The surface this nanobody covered was a mostly helical patch on an HdeA/HdeB family protein from Puniceibacterium, where aromatic and small nonpolar side chains lay among glutamines and a few charges. Everything here is computational: the structures were modelled, and a prediction rather than an assay decided each outcome.

Target sequence: MKFTMLTALAAFTLTASGALALGQKECDLQGGLVMQVVEARKSGADNGAAAQLVQAGLDGEAQKYGAIVPAVVDWVYTLPEAQLGTAVGDSWVEGCLKQ

Starting nanobody: DVQLVESGGGLVQPGGSLRLSCAYSGSISSRNLMDWYRQAPGKERELVAGIASIAILGADSTNYADSVKGRFTISRDSAKNTVYLQMNSLKPEDTAVYYCNAAPLAGADDGDYWGQGTQVTVSS

The predicted pose of the binder on its target:
């Protein structure tokens, strides 16, 4: 992984782009937040504990999304346990980009 | 043109109450995240409260900084294009300039919009 990634020489992602669309960046930040909720649930946290844990972990550009955390927690906790994987965050990003 | 204008600040004694308003105009979408921030002298701007209309979930949601939970209430009146911050049980440490922020929740490429701020001073 990182070996090739040093082959990634930091160069490539840089060259392809410093120019992510703002919508993509915002949706990716939100998707990351969603995945934090998924991981909290997988670790055994209940709704309230998950909300507190994810909220406390927000920093940088993601801090502004604190207001969505309670609703995201409620939604993630309705999902079947078998579906708790990276697809949850990916589905959020897909839905976010379509808005 | 998008504009955010805060009002309702002032001088109040400890234990008092104020209601801040953030009137917004122009093309601010109902999909926006509306936040209140504050900045005290010599400190970094901090998030106080936020309210979101979350289209992906069909739900509304709010959140608060721990330091204001139970004392402050954020609300939105979309018919009046206004977000409110009701501040009760004010303390000297609530003294700050309060700013309204509108941020996109989905897909928008405009970035954030900020108001000019309104001063709140809690002092005897």
């Amino acid at each position: 992984m990182k070996f090739t990634m040093l082959t990634a020489l930091a160069a490539f992602t840089l060259t392809a782009s410093g120019a992510l669309a703002l919508g993509q960046k915002e949706c990716d930040l939100q998707g990351g937040l969603v995945m934090q909720v998924v991981e909290a649930r997988k670790s055994g946290a209940d709704n309230g504990a998950a909300a507190q844990l994810v909220q406390a972990g927000l920093d940088g550009e993601a801090q502004k999304y604190g207001a969505i955390v309670p609703a995201v927690v409620d939604w993630v906790y309705t999902l079947p346990e078998a579906q708790l994987g990276t697809a949850v965050g990916d589905s959020w990003v897909e839905g976010c980009l379509k808005q | 043109d998008v504009q955010l204008v805060e009002s309702g600040g002032g001088l109040v004694q400890p234990g008092g109450s104020l209601r801040l308003s953030c009137a917004y105009s122009g093309s601010i979408s109902s999909r926006n995240l509306m936040d209140w921030y504050r900045q005290a002298p010599g400190k970094e701007r901090e998030l106080v409260a936020g309210i979101a209309s979350i289209a992906i979930l069909g739900a509304d949601s709010t959140n608060y900084a721990d330091s204001v939970k139970g004392r402050f209430t954020i609300s939105r009146d979309s018919a009046k294009n206004t977000v409110y911050l009701q501040m009760n049980s004010l303390k000297p440490e609530d003294t700050a300039v309060y700013y309204c922020n509108a941020a996109p929740l989905a897909g928008a490429d405009d970035g954030d919009y900020w108001g000019q701020g309104t001063q709140v001073t809690v002092s005897s």

Numbering is sequential along each chain, not an antibody scheme. Replaced residues always belong to the binder, and the residues they touch belong to the target. At the outset, CDR2 lay against the target's Ile68, Ala71, Trp75 and Trp92, while CDR3 reached Gln30, Lys64, Tyr65, Cys96 and Gln99. Each round modified the current lead, initially the starting design.

Round 1 tried G50V in CDR2, where the glycine only grazed the target's Ala67. Against the current lead, the variant was predicted to bind far more weakly. It could not be placed reliably on the target. Glycine takes little room and tolerates unusual backbone angles, so a branched valine may have crowded the site or strained the loop.

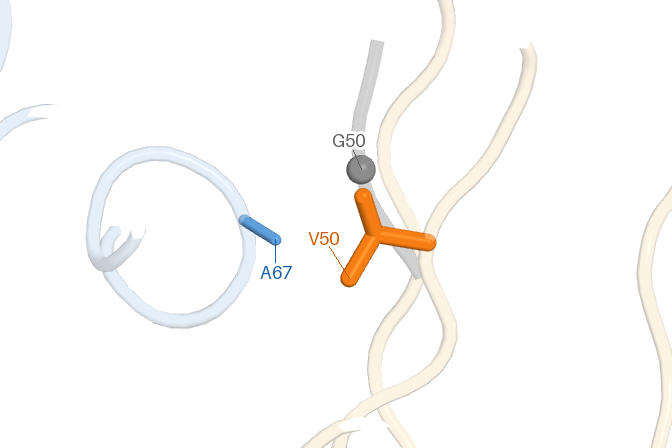
G50V beside target Ala67, with the old side chain gray, the new one orange and target residues blue. In every panel, a dashed line is a polar contact in that particular model; the text counts only contacts that most of the models share.

Round 2 combined I51T, I56P and L57Y in CDR2. Ile51 brushed Ala67, Ile56 lay against Trp92, Gly95, Cys96 and Gln99, and Leu57 nestled among Ala71, Trp75 and Trp92. With these in place, the current lead remained much the better predicted binder. No trustworthy complex emerged. Proline restricts the backbone and tyrosine needs more room than leucine, but neither could be singled out.

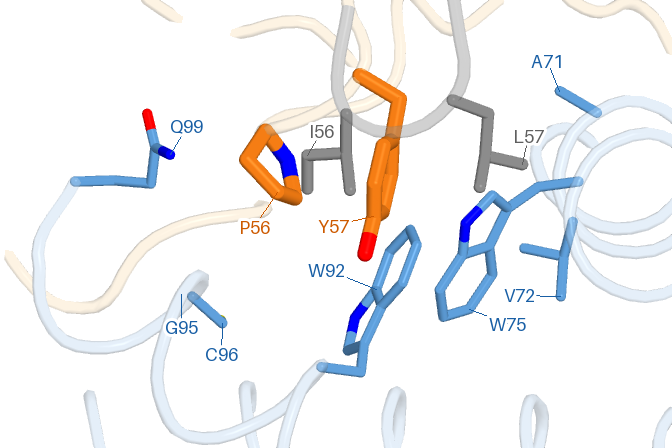
L57Y and I56P with target Ala71, Trp75, Trp92 and Cys96.

Round 3 paired L57W, at that same tryptophan patch, with L105R in CDR3. Leu105 rested on the target's Tyr65 and hydrogen bonded through its backbone to Gln30. Next to the current lead, the variant was predicted to bind far worse, and its placement was uncertain. Extra bulk at one nonpolar contact or a charge at the other could have been responsible.

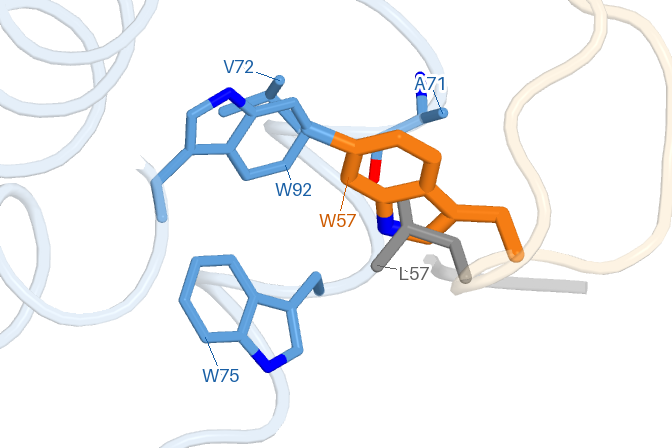
L57W with target Ala71, Val72, Trp75 and Trp92.

Round 4 made R31Y in CDR1 and P104W in CDR3, whose original residues skimmed Gln99 and Tyr65, respectively. The pair appeared to impair predicted binding severely. Without a dependable model there were no new contacts to read, though losing proline's rigidity may have unsettled CDR3.

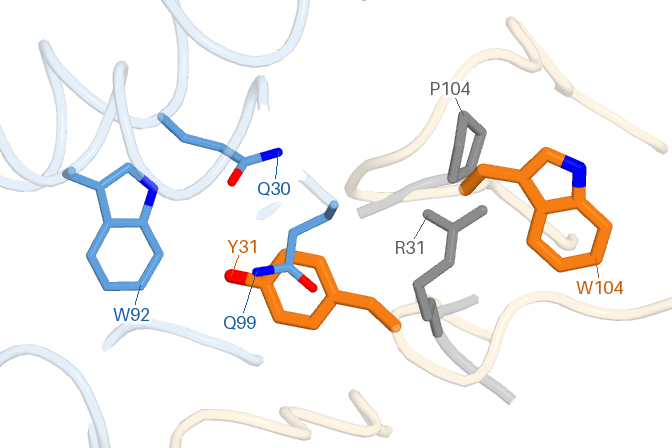
R31Y and P104W, laid onto the earlier design's pose, with target Gln30, Trp92 and Gln99.

Round 5 brought I56A, A108L and D109W. Ile56 covered the surface around the target's Trp92, while Ala108 and Asp109 lightly touched Leu22, with Ala108 also near Gly23. When these were made, predicted binding went sharply down. The binder found no clear position, perhaps because trimming Ile56 gave up packing that the bulkier CDR3 could not replace.

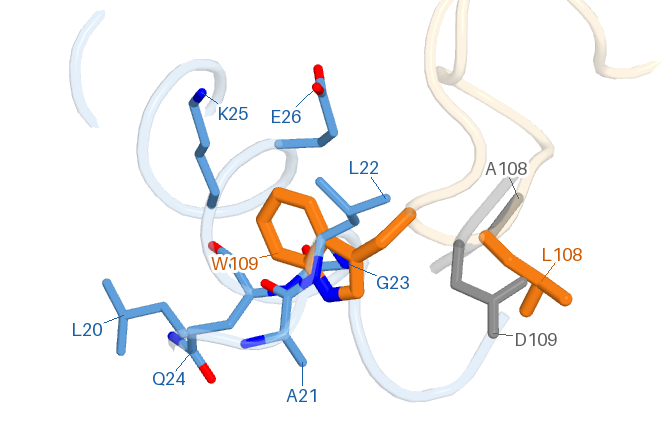
D109W and A108L, laid onto the earlier design's pose, with target Leu20 through Glu26.

Round 6 tested G50T, I54M and L57F. Gly50 was close to Ala67, Ile54 leaned on Ile68 and Trp92, and Leu57 sat at the tryptophan patch. The verdict for this trio was predicted binding far down versus the current lead, with no reliable arrangement. Threonine branches like valine, so the suspected problem from round 1 may have recurred.

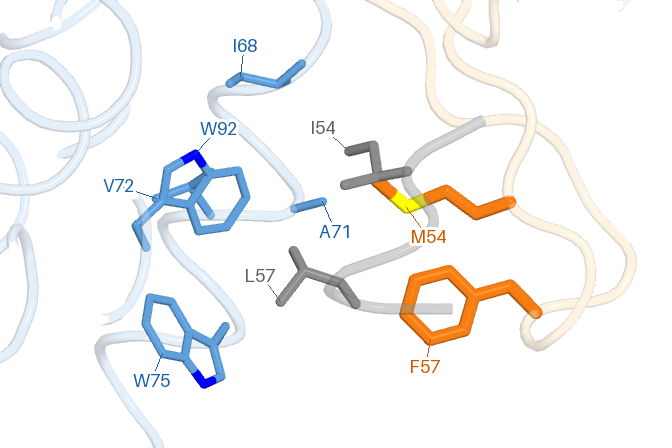
L57F and I54M, laid onto the earlier design's pose, with target Ile68, Ala71, Trp75 and Trp92.

Round 7 introduced A106I and D110S in CDR3. Ala106 fitted against the target's Cys96 and Gln99, and Asp110 just reached Leu22. Compared with the current lead, this variant was expected to bind much more weakly. The complex was unresolved. Isoleucine may have been too large for the spot, although the lost charge could also have mattered.

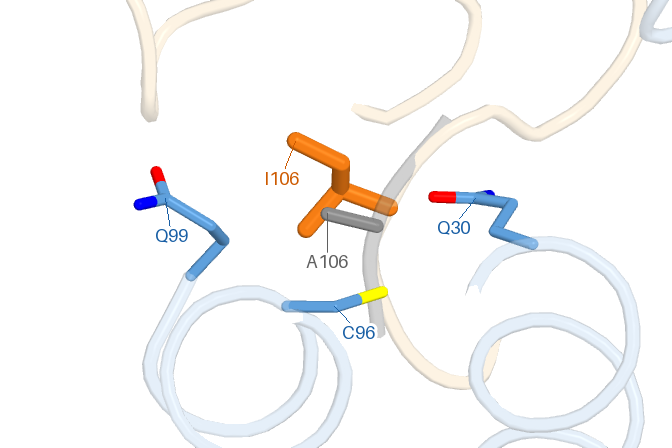
A106I with target Gln30, Cys96 and Gln99.

Round 8 tried I56R, replacing the isoleucine that lay across Trp92, Gly95, Cys96 and Gln99. With this replacement, the current lead was outperformed in predicted binding. Arg56 still pressed against Trp92 and Cys96 and added a hydrogen bond to the backbone of Trp92. Elsewhere, binder Ala52 settled onto Ala67 and binder Ile54 left Trp92. Arginine probably suited the site because its long stem preserved packing while its tip supplied a hydrogen bond donor. I56R was carried forward.

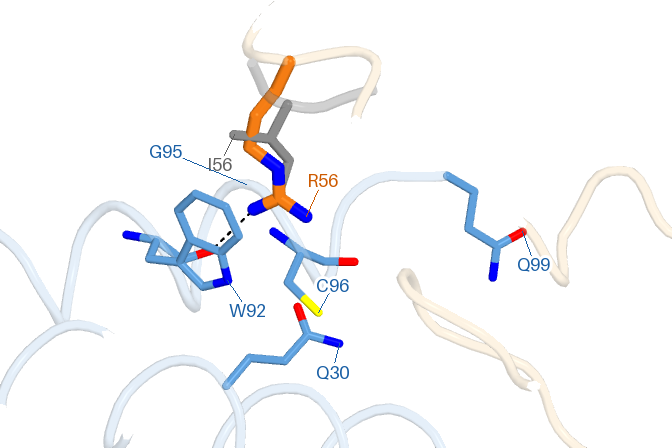
I56R with target Trp92, Gly95, Cys96 and Gln99.

Round 9 combined A103V, A106G and A108S. In the current lead these alanines made only light contact: Ala103 with Lys64, Ala106 with Cys96, and Ala108 with Leu22 and Gly23. Next to that lead, the variant was predicted to bind better. Val103 sat against both Lys64 and Tyr65, Gly106 grazed Cys27, Cys96 and Gln99, and Ser108 formed a backbone-to-backbone hydrogen bond with Gly23. Fuller packing and a reseated loop could both have helped. All three replacements were kept.

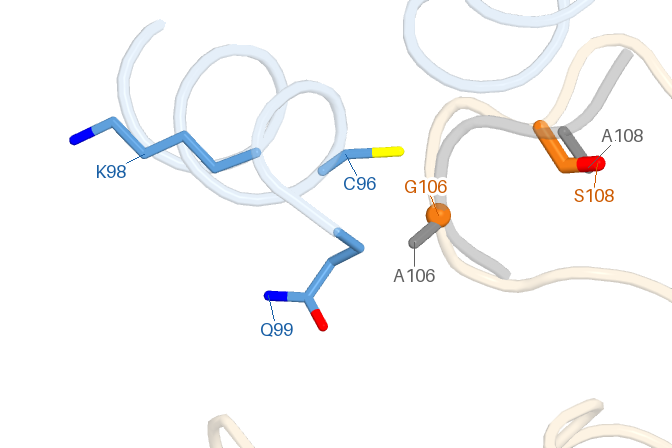
A106G and A108S with target Cys96, Lys98 and Gln99.

Round 10 made R56F, G106A and S108V. Arg56 and Ser108 held the hydrogen bonds to Trp92 and Gly23, and Gly106 lay loosely near Cys96. The set appeared to impair predicted binding greatly. Phe56 covered Trp92, Gly95, Cys96 and Gln99 but could not supply arginine's hydrogen bond, and neither Ala106 nor Val108 kept steady contact. Binder Gly107 also lost a backbone hydrogen bond to Cys96. Broader nonpolar coverage apparently did not make up for the missing polar links.

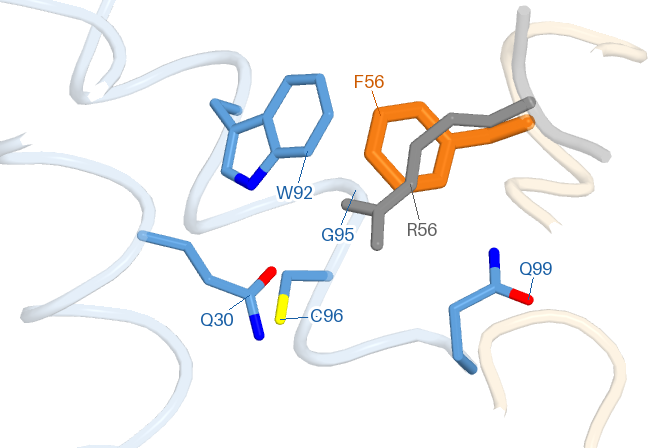
R56F with target Trp92, Gly95, Cys96 and Gln99.

Round 11 paired G106S with S108A, changing the glycine near Cys27, Cys96 and Gln99 and the serine bonded to Gly23. When both were made, predicted binding went up. Ser106 rested against Gln99, which Ala108 brushed. The Gly23 bond disappeared, as did a contact between binder Leu105 and Ile68, but binder Pro104 now lay against Glu26 and hydrogen bonded through its backbone to Tyr65. The benefit may therefore have come from how the whole loop sat. This variant became the current lead.

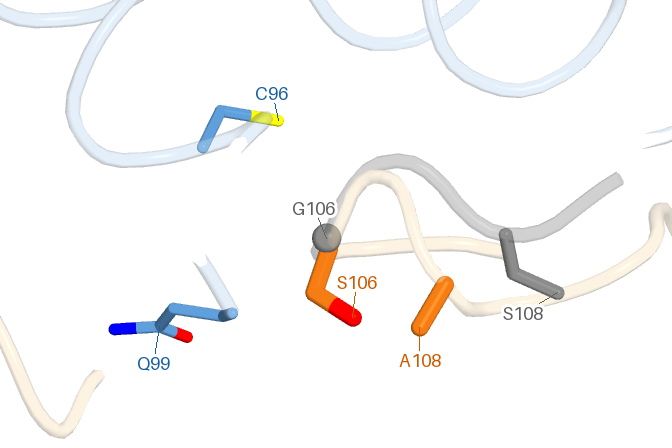
G106S and S108A with target Cys96 and Gln99.

Round 12 tested L57Y and P104V. Leu57 still met Ala71, Trp75 and Trp92, and Pro104 had its new contacts with Glu26 and Tyr65. Here the result was predicted binding far down versus the current lead. No credible complex was obtained. Both of the binder's main contact loops had been disturbed, so the cause remained ambiguous.

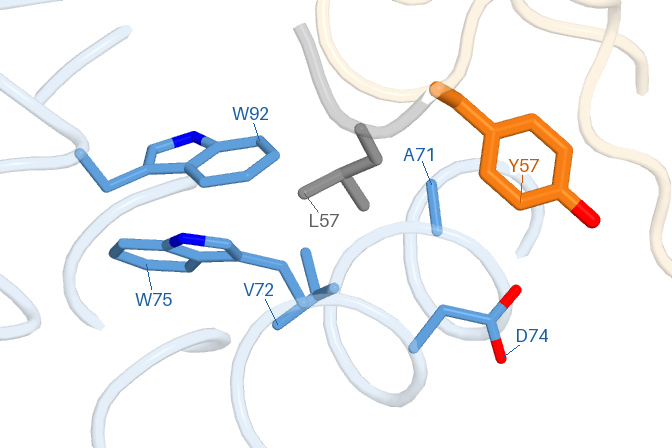
L57Y with target Ala71, Asp74, Trp75 and Trp92.

Round 13 brought L57I, S106W and A108S. Leu57 occupied the tryptophan patch, Ser106 lay on Gln99, and Ala108 skimmed that same glutamine. Against the current lead, the variant was predicted to bind far more weakly. Ile57 kept Ala71 and Trp75 but missed Trp92, and Ser108 only brushed Leu22 and Gly23. Trp106 spread across Trp92, Cys96 and Gln99, while binder Arg56 lost Cys96. The large ring may have competed with arginine for the same surface.

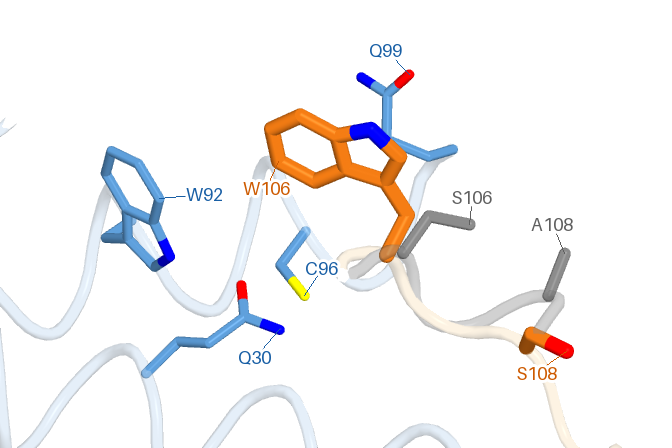
S106W and A108S with target Gln30, Trp92, Cys96 and Gln99.

Round 14 introduced D35G in CDR1 and D112E in CDR3. Asp35 lightly touched the target's Lys64, and Asp112 formed a salt bridge with it while sitting near the like-charged Glu26. With these replacements, the current lead stayed much the stronger predicted binder. Glu112 kept the bridge, Gly35 made no steady contact, and binder Pro104 lost both Glu26 and Tyr65. Either the longer acid or the missing Asp35 side chain may have moved CDR3.

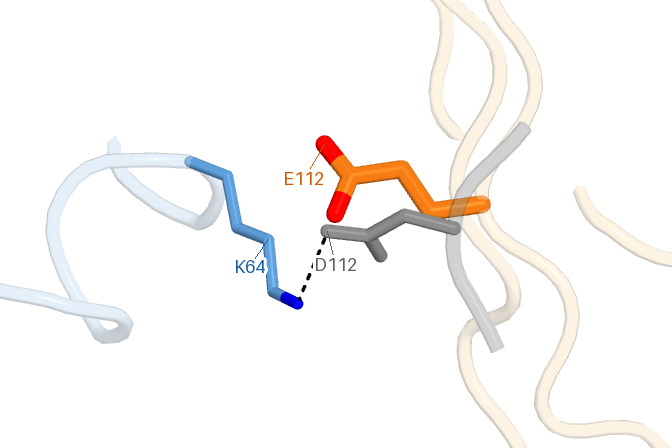
D112E with target Lys64.

Round 15 combined P104S, L105W and A108L. Pro104 and Leu105 together engaged Glu26, Gln30 and Tyr65, and Ala108 lay lightly on Gln99. Next to the current lead, the variant was predicted to bind far worse. Trp105 reached Cys27, Gln30, Tyr65 and Cys96, but Ser104 and Leu108 had no lasting contacts. The backbone hydrogen bonds from binder positions 104, 105 and 107 were gone, suggesting that a well-seated loop mattered more than a large side chain.

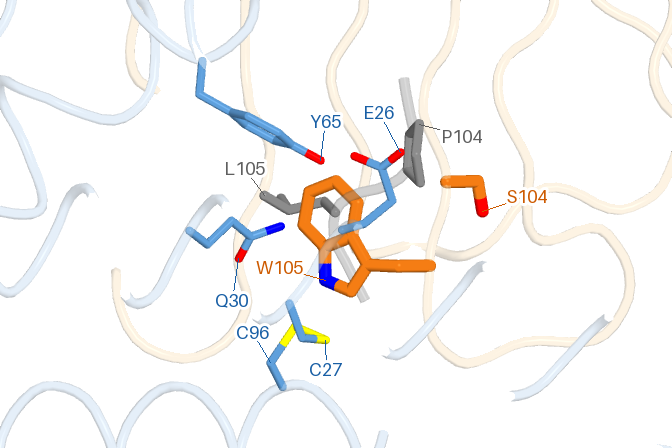
L105W and P104S, with the old binder laid onto the new pose, beside target Glu26, Cys27, Gln30, Tyr65 and Cys96.

Round 16 made G50N, L57M and P104G, at residues touching Ala67, the tryptophan patch, and Glu26 and Tyr65, respectively. Together they appeared to impair predicted binding severely, leaving no dependable placement. Round 1 made the loss of Gly50 a suspect, though swapping a rigid proline for glycine could also have loosened CDR3.

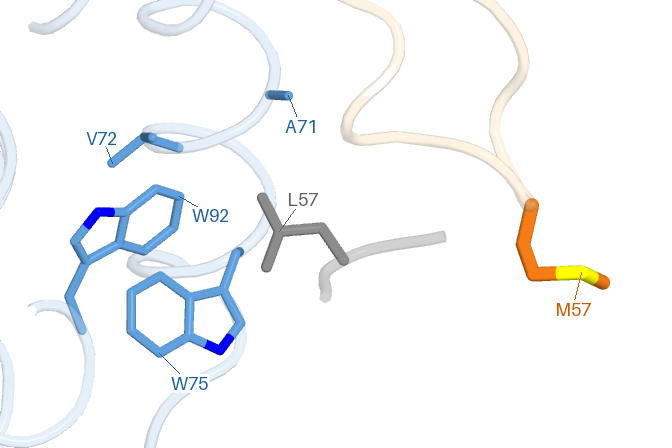
L57M, laid onto the earlier design's pose, with target Ala71, Val72, Trp75 and Trp92.

Round 17 tried L33Y, L57F and S106T. Leu33 in CDR1 leaned on Tyr65, Leu57 on Ala71, Trp75 and Trp92, and Ser106 on Gln99. When these were made, predicted binding dropped steeply. Tyr33 reached Leu22, Tyr65 and Ile68 and hydrogen bonded to Gln30, Phe57 kept leucine's partners, and Thr106 only grazed Glu26. The binder shifted, however, pulling Arg56 off Cys96 and Pro104 off Glu26 and Tyr65. Those losses may have outweighed the new contacts.

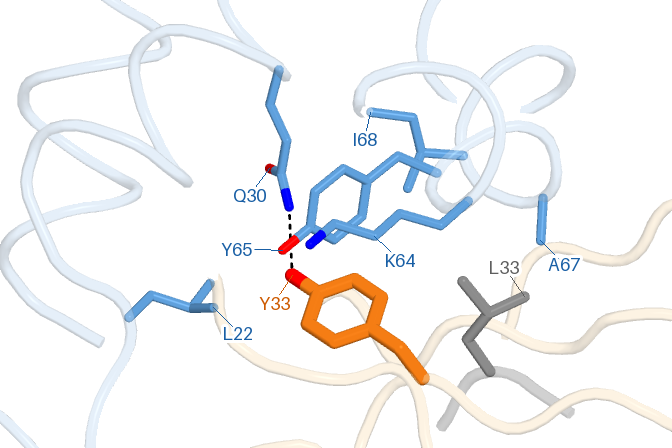
L33Y with target Leu22, Gln30, Tyr65 and Ile68.

Round 18 paired L57R with D112Y, replacing the leucine at the tryptophan patch and the aspartate bridged to Lys64. For this pair, predicted binding was far down versus the current lead. The binder moved, Arg57 merely brushed Asp74, and Arg56 lost its packing against Trp92 and Cys96. Tyr112 hydrogen bonded to Glu26 and Lys64 but could not form a salt bridge. A charge probably suited the nonpolar patch poorly, although the two effects were not separated.

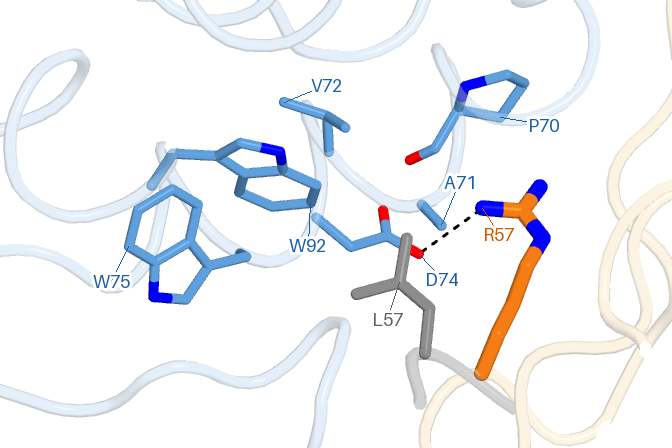
L57R with target Ala71, Asp74, Trp75 and Trp92.

The best design overall came from round 11. It differed from the start by I56R, A103V and A106S, with position 108 back at alanine. It was predicted to bind far better than the starting nanobody, and its interface was modelled with confidence.

Final nanobody: DVQLVESGGGLVQPGGSLRLSCAYSGSISSRNLMDWYRQAPGKERELVAGIASIARLGADSTNYADSVKGRFTISRDSAKNTVYLQMNSLKPEDTAVYYCNAVPLSGADDGDYWGQGTQVTVSS

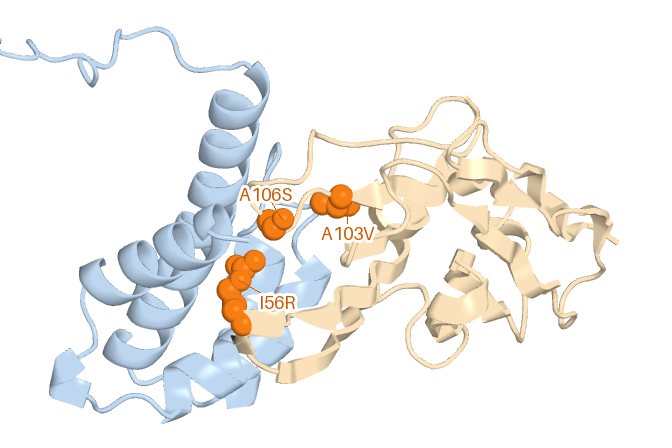
The whole final complex, with the target pale blue, the binder pale orange and side chains that differ from the start as orange spheres.

For this target, the predictions favored a CDR2 with glycine at 50, leucine at 57 against the target's Ala71, Trp75 and Trp92, and arginine at 56 lying along Trp92 and Cys96. Only the preferences at 50 and 56 rested on single replacements. Every variant that changed Leu57 fared far worse, but each carried other changes too. Binder Ala52 and Ile54 covered Ala67 and Ile68, Leu33 met Tyr65, and the untested framework residues Ser61 and Asn63 supplied hydrogen bonds.

In CDR3, the predictions favored a compact nonpolar valine at 103, proline at 104, leucine at 105, small residues from 106 to 108, and aspartate at 112 facing the target's Lys64. That arrangement let the loop's backbone hydrogen bond to the target's Tyr65, Gln30 and Cys96. The changes to avoid were those that replaced Gly50 or Pro104, added bulk to this loop, or put a ring or charge at 57. Large aromatics often added modelled contacts, but those variants lost established ones and were predicted to bind much less well.